The target is fluorescence recovery protein from Pseudomonadota: MHDLKWSAAEKKLAHHVFEAALTTELAEIMADFKARAAAITQPQEIWPLQEYLARKQREIDRKYDYRYSQLLFVFGQLIREERVQEAQLAGLSEEKLGYIRRSASL

The starting binder is a nanobody of 114 residues: DVQLQESGGGLVQAGGSLRLSCAASGSISDFYAMGWWRQAPGKEREFVARITFLGSTDLADSVKGRFTISIDSAENTLALQMNRLKPEDTAVYYCFAEREDDYWGQGTQVTVSS

Folding the sequences together gives this model.
């Protein structure tokens, strides 16, 4: 049973868990940016801060891919990073949870 | 219910330009990404361009350097600027958006004459 279909209930759960994790991580980035900005004292320190933001933008874009072909890998990565617990995904089918667990152990 | 409406298609001579627009019924800022796919007669639908809510863009190799994708959040529109058009660009162009599901427009015809 490798044909991964998503029910309406599963889509709602996935959207909720995904968006909560994304919102939290963006809030962390914003807080860190504010702290870094407050700490600079010389004009040339602006450019490393710009590079920090560009790196974070690329990291978020790469990690948070809300295409259903990618979601199981996304959740695996979020579990590895301890941003999501498997219990939050309990409404997904056992087949999907199995793929997520395997992805999380890589 | 999400509705996507394309506009700006039409007939243009090779070497010319067109600008496609896509209006969404809800706020465009609610989508994780938006973009364009196209389907030529007798061919499968193919990827053209995608832009994320953070502004990162991805374009198919066949259109890089000629097409530009953009979002105007204040106008609530997605745009595709198509320059140096070729007959091979002739297709129906579909707007798509990614959120809890994939949403598609009805398509707009682009025809490039030689």
């Amino acid at each position: 049973m490798h044909d991964l279909k998503w029910s309406a209930a599963e889509k709602k759960l996935a959207h909720h868990v995904f968006e909560a994790a994304l919102t939290t991580e963006l809030a962390e980035i914003m807080a860190d940016f504010k702290a870094r900005a407050a700490a600079i004292t010389q004009p040339q320190e602006i450019w490393p801060l710009q590079e920090y933001l560009a790196r974070k933008q690329r990291e978020i874009d790469r990690k948070y891919d809300y295409r259903y072909s990618q979601l199981l890998f996304v959740f695996g990565q979020l579990i590895r990073e301890e941003r999501v617990q498997e219990a939050q995904l309990a409404g997904l089918s056992e087949e999907k949870l199995g793929y997520i667990r395997r992805s999380a152990s890589l | 219910d999400v509705q996507l409406q394309e506009s700006g298609g039409g007939l243009v001579q090779a070497g010319g330009s067109l600008r496609l627009s896509c209006a969404a019924s809800g706020s465009i800022s609610d989508f994780y990404a938006m973009g364009w796919w196209r389907q030529a007669p007798g061919k499968e639908r193919e990827f053209v361009a995608r832009i994320t809510f953070l502004g990162s863009t991805d374009l198919a190799d066949s259109v890089k350097g000629r097409f530009t994708i953009s979002i105007d959040s204040a106008e609530n529109t997605l745009a595709l600027q198509m320059n140096r058009l070729k007959p091979e660009d002739t297709a129906v162009y579909y707007c798509f958006a990614e959120r809890e599901d994939d949403y598609w427009g009805q398509g707009t015809q682009v025809t490039v004459s030689s």

The site on the target includes the helical residues His15, Leu22, Leu26, Gln57, Arg58, Ile60, Asp61, Arg62 and Tyr68, and the loop residues Tyr64, Asp65, Tyr66 and Arg67. Numbering runs sequentially along each chain and follows no antibody scheme. All structures and binding changes here are computed predictions, not laboratory observations.

Each variant is made from the parent, meaning the best design so far. The starting nanobody cannot be placed on the target with confidence, so its contacts are unknown.

Could Tyr32Ile, in the binder's CDR1 loop, tighten its hold on the target? No, it is predicted to reduce binding. A branched aliphatic side chain replaces the aromatic ring and its hydroxyl, but the binder still has no reliable placement, so there are no contacts to explain the loss.

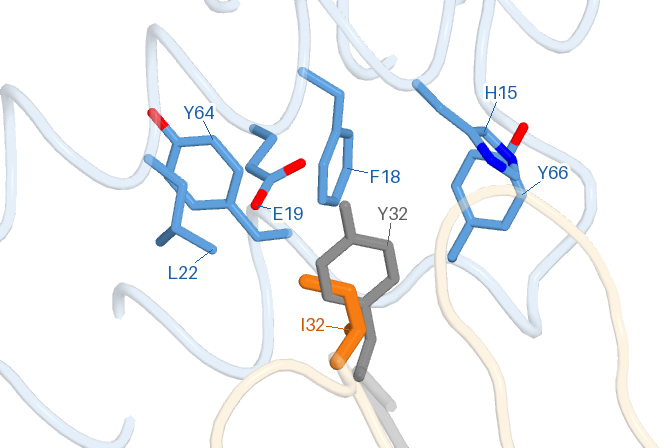
Tyr32Ile is shown with the old side chain in gray, the new one in orange, and target His15, Phe18, Glu19, Leu22, Tyr64 and Tyr66 in blue. Throughout, dashed lines are the polar contacts of just the one model drawn; the text goes by what most predictions agree on, which may be fewer bonds.

Can you tell whether Arg99Asp, a charge reversal in CDR3, affects how the binder holds the target? It seems to: predicted binding weakens. The pose remains uncertain, and the parent keeps its arginine.

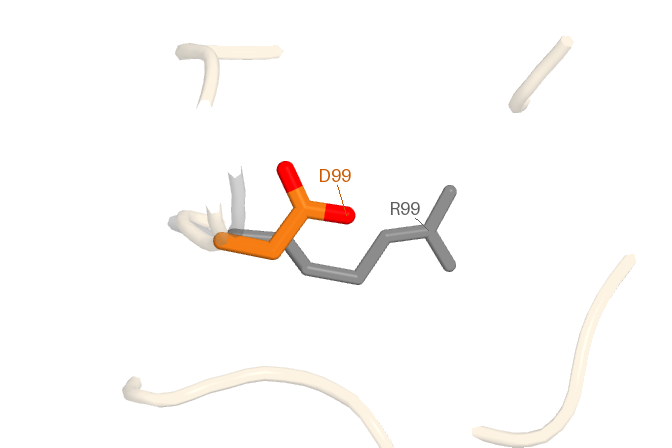
Arg99Asp is shown with the parent laid onto the variant's pose and no target residue near enough to draw.

Would you expect Tyr32Leu, which tries a differently branched side chain in CDR1, to hold the target more firmly than the parent does? The prediction is less firmly, again without a dependable pose. Since leucine and isoleucine both lose ground, hydrophobicity alone is probably not what this position needs.

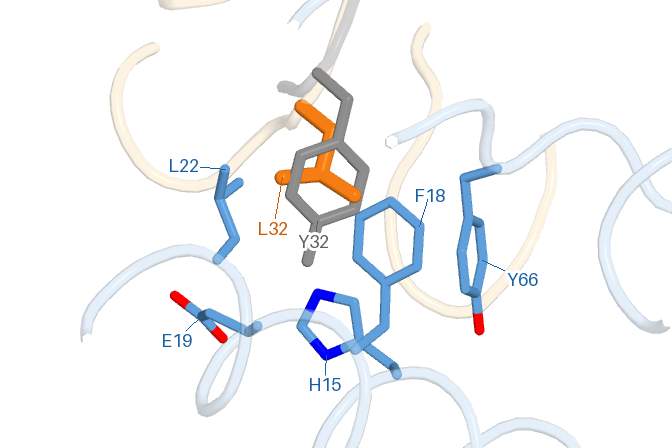
Tyr32Leu is shown with target His15, Phe18, Glu19, Leu22 and Tyr66.

Does Glu98Met, in CDR3, do anything to binding at all? Yes, it is predicted to weaken it. Methionine is about as long as glutamate but uncharged, so the acid may matter, although the placement is too uncertain to identify a partner for it.

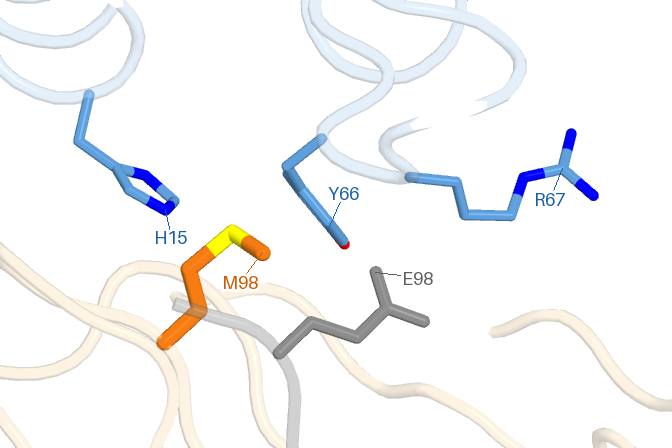
Glu98Met is shown with target His15, Tyr66 and Arg67.

How would you classify binding after Gly55Ser, which adds a small polar side chain in CDR2: increased, decreased or unchanged? About unchanged, as computed. Serine seems tolerated in a binder that has no settled pose, but it brings no clear gain and is not kept.

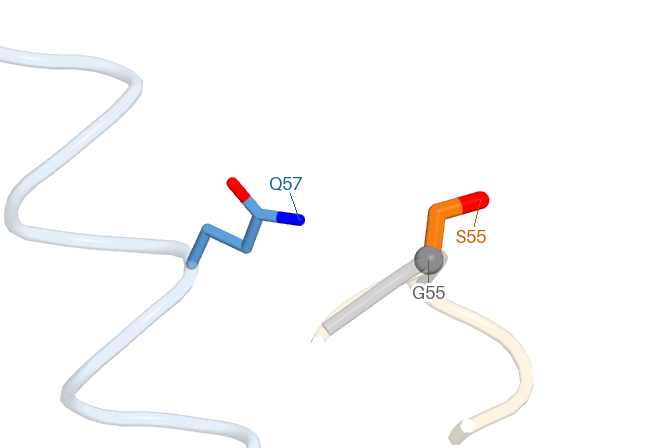
Gly55Ser is shown with target Gln57.

Could Leu54His, next door in CDR2, boost affinity for the target? No, the expected affinity falls. A polar ring may be a poor substitute for leucine's nonpolar surface, though there is no trustworthy pose against which to check that idea.

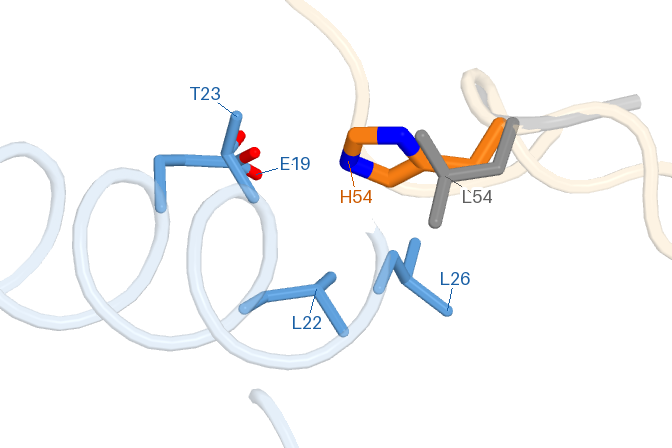
Leu54His is shown with target Glu19, Leu22, Thr23 and Leu26, with the parent laid onto the variant's pose.

Would you say that Ser56Lys, which puts a long, positive side chain in CDR2, affects binding? It appears to: modelled binding gets weaker. With the placement still unresolved, size and charge cannot be separated as causes. The starting design remains the parent.

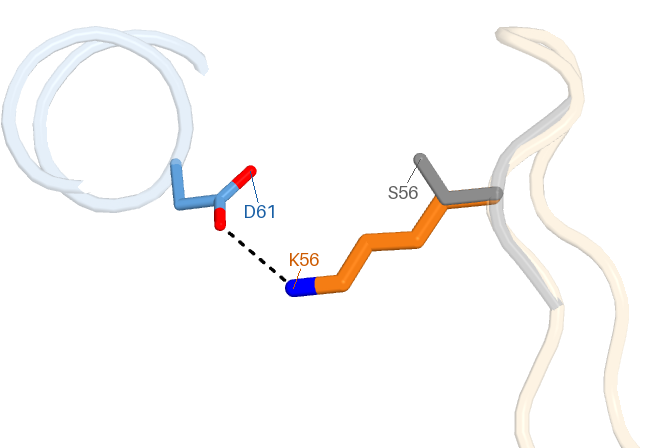
Ser56Lys is shown with target Asp61, with the parent laid onto the variant's pose.

Does Thr52Tyr, which brings a large aromatic ring into CDR2, leave the target more firmly bound? Yes, far more firmly, according to the prediction. The binder now takes a well-defined pose, with its Tyr52 resting against target Asp61 and Arg62. The ring probably reaches a stretch of helix that threonine is too short to cover, and offers those side chains a broad surface to lie against. This variant becomes the parent.

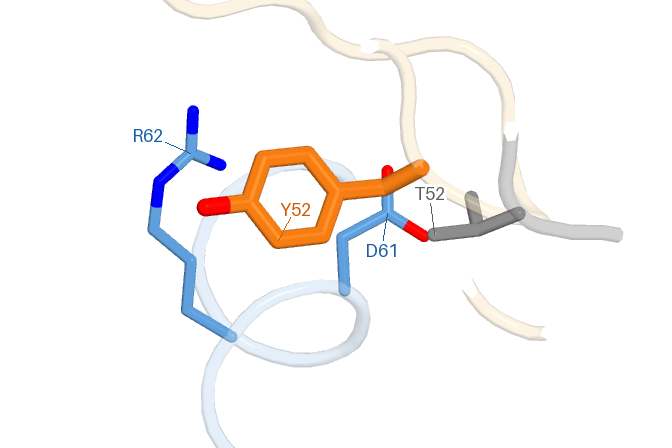
Thr52Tyr is shown with target Asp61 and Arg62.

Does Asp58Tyr, which replaces a CDR2 residue that forms a salt bridge with target Arg62, make any difference? Yes, it weakens predicted binding. The new tyrosine only grazes Arg62. An aromatic ring can stack against arginine, but here it apparently fails to make up for the lost pairing of opposite charges, and the binder keeps Asp58.

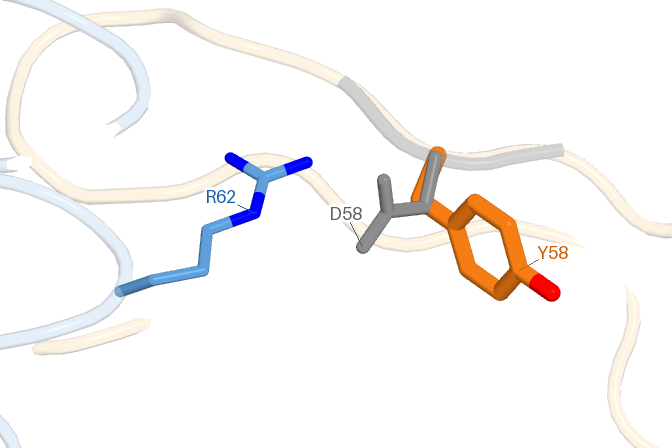
Asp58Tyr is shown with target Arg62.

Arg99Tyr changes a CDR3 residue whose backbone forms a hydrogen bond with the backbone of target Arg67. Is binding increased, decreased or unchanged? Increased, by the calculation. Tyr99 makes only light contact with target Tyr66 and Arg67, but the binder's neighboring Glu100 gains a hydrogen bond to target Tyr68.

The benefit may therefore be indirect, with an uncharged ring letting the loop settle more favorably. Removing a positive charge near Arg67 could also help, though aspartate did not help here in the starting design. The parent is now Thr52Tyr/Arg99Tyr.

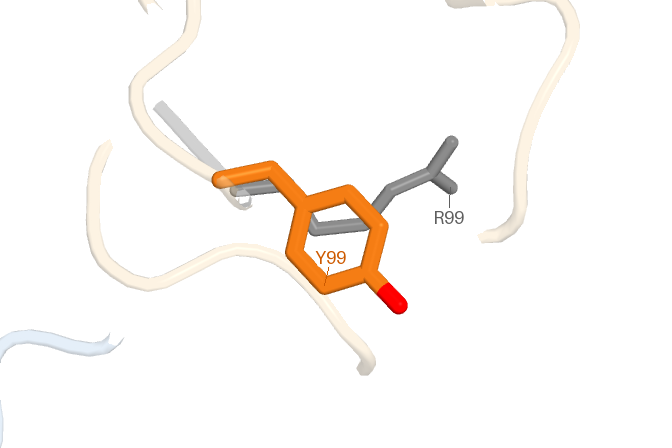
Arg99Tyr is shown with no target residue near enough to draw.

Could Gly55Leu improve affinity, given that this CDR2 glycine hydrogen-bonds through its backbone to target Asp61? No, it is predicted to reduce binding sharply, and the binder can no longer be placed reliably. Glycine takes little room and allows backbone angles that other residues resist, so leucine may crowd the helix or distort the loop. The serine tolerated earlier is much smaller, and its parent had no defined pose to lose.

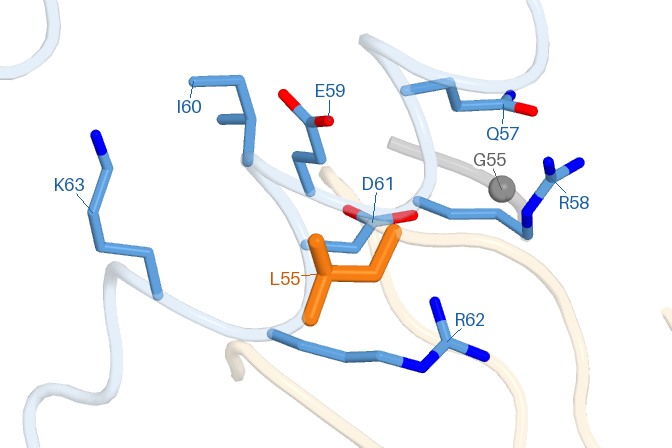
Gly55Leu is shown laid onto the parent's pose, with target Gln57, Arg58, Glu59, Ile60, Asp61, Arg62 and Lys63.

Ser56Gly trims a CDR2 residue that lies against target Gln57 and Arg58, hydrogen-bonds to Asp61 and Arg62, and also holds Asp61 through its backbone. Can you tell whether this affects binding? It seems to: computed binding weakens greatly. Gly56 retains only the backbone bond to Asp61, and the binder's Gly55 loses its own bond to that residue. Serine's small hydroxyl probably both grips the helix and steadies the loop, a role that lysine would also fill poorly.

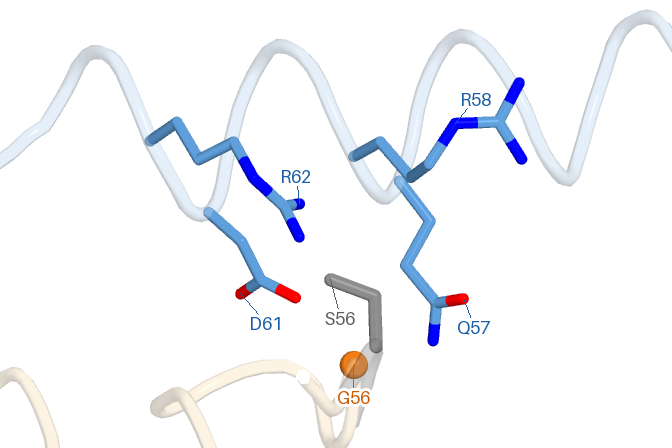
Ser56Gly is shown with target Gln57, Arg58, Asp61 and Arg62.

Tyr99Phe removes the hydroxyl from the CDR3 ring that brushes target Tyr66 and Arg67. Do you think the target is held more firmly than by the parent? No, it is predicted to be held about as firmly. Phenylalanine makes the same faint contacts, which suggests that the hydroxyl contributes little. The parent keeps Tyr99.

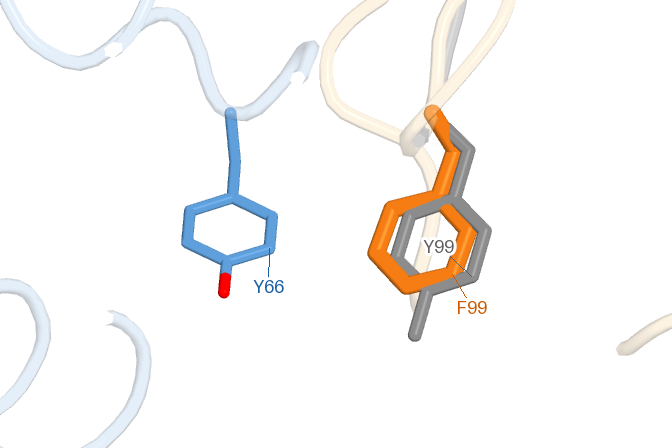
Tyr99Phe is shown with target Tyr66.

Does Gly55Glu, at the glycine whose backbone bonds to target Asp61, do anything to binding? Yes, it weakens it in the model. The binder adopts a different pose, in which Glu55 has no consistent contact with the target. Repulsion from Asp61 may contribute, but uncharged leucine fares even worse, so the shared problem is more likely a sizable side chain at this point in the loop.

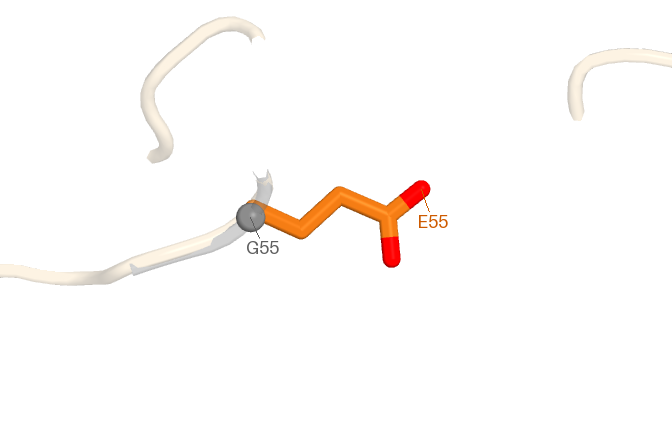
Gly55Glu is shown with the parent laid onto the variant's pose and no target residue near enough to draw.

Glu98Asp shortens a CDR3 side chain that lies along target Arg67 and forms a salt bridge with it. Would you class binding as increased, decreased or unchanged? Decreased, and by a large predicted margin. Asp98 loses Arg67 and merely skims target Tyr68. The pose shifts, and the binder's Tyr32 loses its hydrogen bond to the backbone of target Asp61 along with its packing against Tyr64 and Asp65.

Together with the earlier methionine, this suggests that position 98 needs both charge and reach. Even a conservative edit can disturb contacts in another loop.

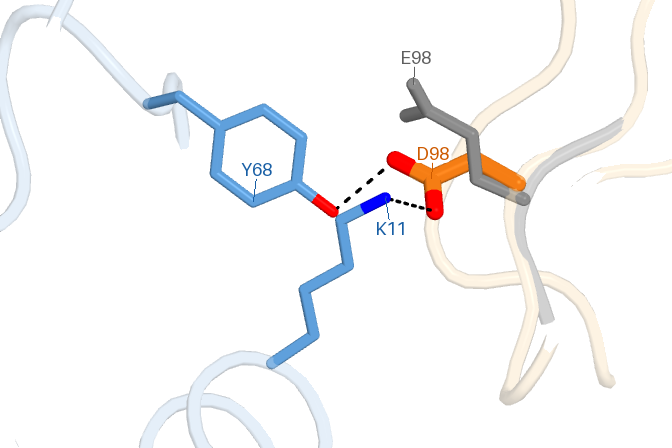
Glu98Asp is shown with target Lys11 and Tyr68, with the parent laid onto the variant's pose.

Could Asp101Tyr, at a CDR3 position that only just reaches target Arg67, strengthen the interaction? No, predicted binding stays about level. Tyr101 does settle against target Tyr68, and the contacts do not explain why that brings no gain. The edit is not carried forward.

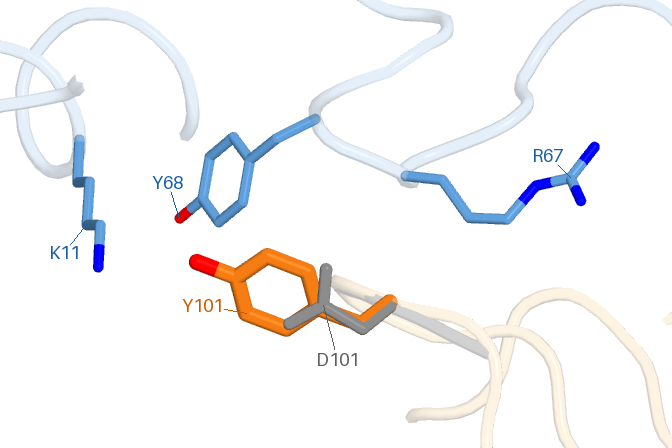
Asp101Tyr is shown with target Lys11, Arg67 and Tyr68.

Tyr32Ser removes the CDR1 ring that sits against target Asp61, Tyr64 and Asp65 and hydrogen-bonds to the backbone of Asp61. Would you say it affects binding? It seems to: predicted binding improves. Ser32 forms a hydrogen bond with the backbone of target Tyr66, and the binder's Tyr99 now nestles against that same tyrosine. Binder Glu98 also comes close to target Asp65, a meeting of like charges that is apparently outweighed.

A small polar residue may let the binder fit more closely against the target's loop while supplying a hydrogen bond that the side chains of isoleucine and leucine cannot make. The edit joins the parent.

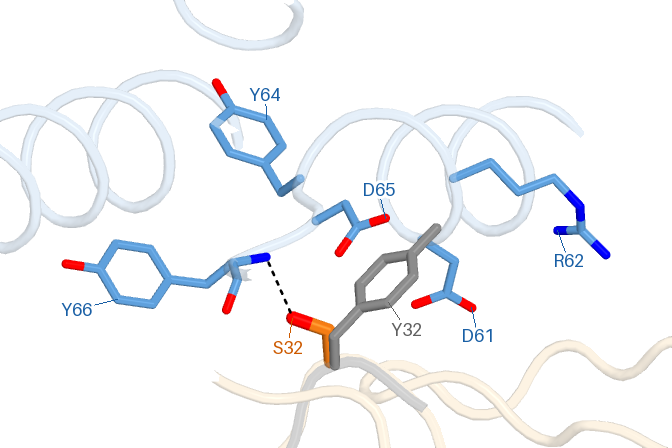
Tyr32Ser is shown with target Asp61, Arg62, Tyr64, Asp65 and Tyr66.

Tyr52Asn puts a small amide in place of the CDR2 ring that covers target Asp61 and Arg62. Is the target bound more firmly than by the parent? No, far less firmly in the prediction, and the well-defined pose is lost. Asparagine and the original threonine can both form hydrogen bonds, yet neither supports a clear placement, so tyrosine's size and flat surface are probably what count. Tyr52 stays.

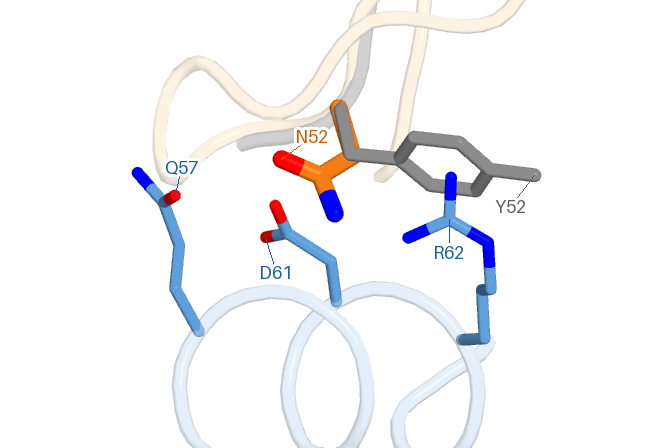
Tyr52Asn is shown laid onto the parent's pose, with target Gln57, Asp61 and Arg62.

The best design overall is Tyr32Ser/Thr52Tyr/Arg99Tyr, which has a confidently modelled interface and is predicted to bind far better than the starting nanobody.

Its sequence is: DVQLQESGGGLVQAGGSLRLSCAASGSISDFSAMGWWRQAPGKEREFVARIYFLGSTDLADSVKGRFTISIDSAENTLALQMNRLKPEDTAVYYCFAEYEDDYWGQGTQVTVSS

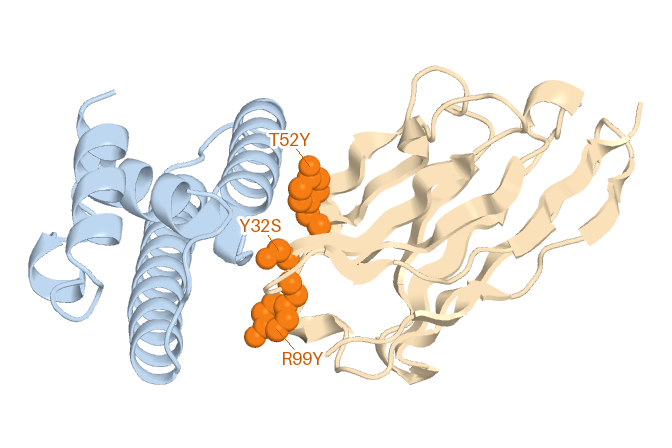
The whole final complex is shown with the target in pale blue, the binder in pale orange, and the side chains that differ from the start as orange spheres.

Against this target, the predictions favor a CDR2 fitted closely to the helix around target Asp61 and Arg62. That calls for a large aromatic ring at binder position 52, glycine at 55, a small hydrogen-bonding serine at 56, and an acid at 58 to pair with Arg62. The binder's Phe53, which no variant tests, lays its nonpolar ring against target Leu22, Ile60, Asp61 and Tyr64. Its Leu54 rests on target Gln57, Ile60 and Asp61, with backbone hydrogen bonds to Gln57 and Asp61.

Along target Tyr66, Arg67 and Tyr68, the predictions favor a small polar side chain at binder position 32, the full length and charge of glutamate at 98, and an aromatic ring at 99, where the hydroxyl appears dispensable. The binder's unedited Glu100 packs and hydrogen-bonds with target Tyr66 and Tyr68, while its Asp102 forms a salt bridge with Arg67.

The changes to avoid, as modelled, are small polar residues at binder position 52, histidine at 54, large side chains at 55, removing the hydroxyl at 56 or the acid at 58, and shortening or neutralizing Glu98. Aliphatic residues at 32 and aspartate at 99 are also disfavored, although, like histidine at 54, they are tested only in a binder with no settled pose.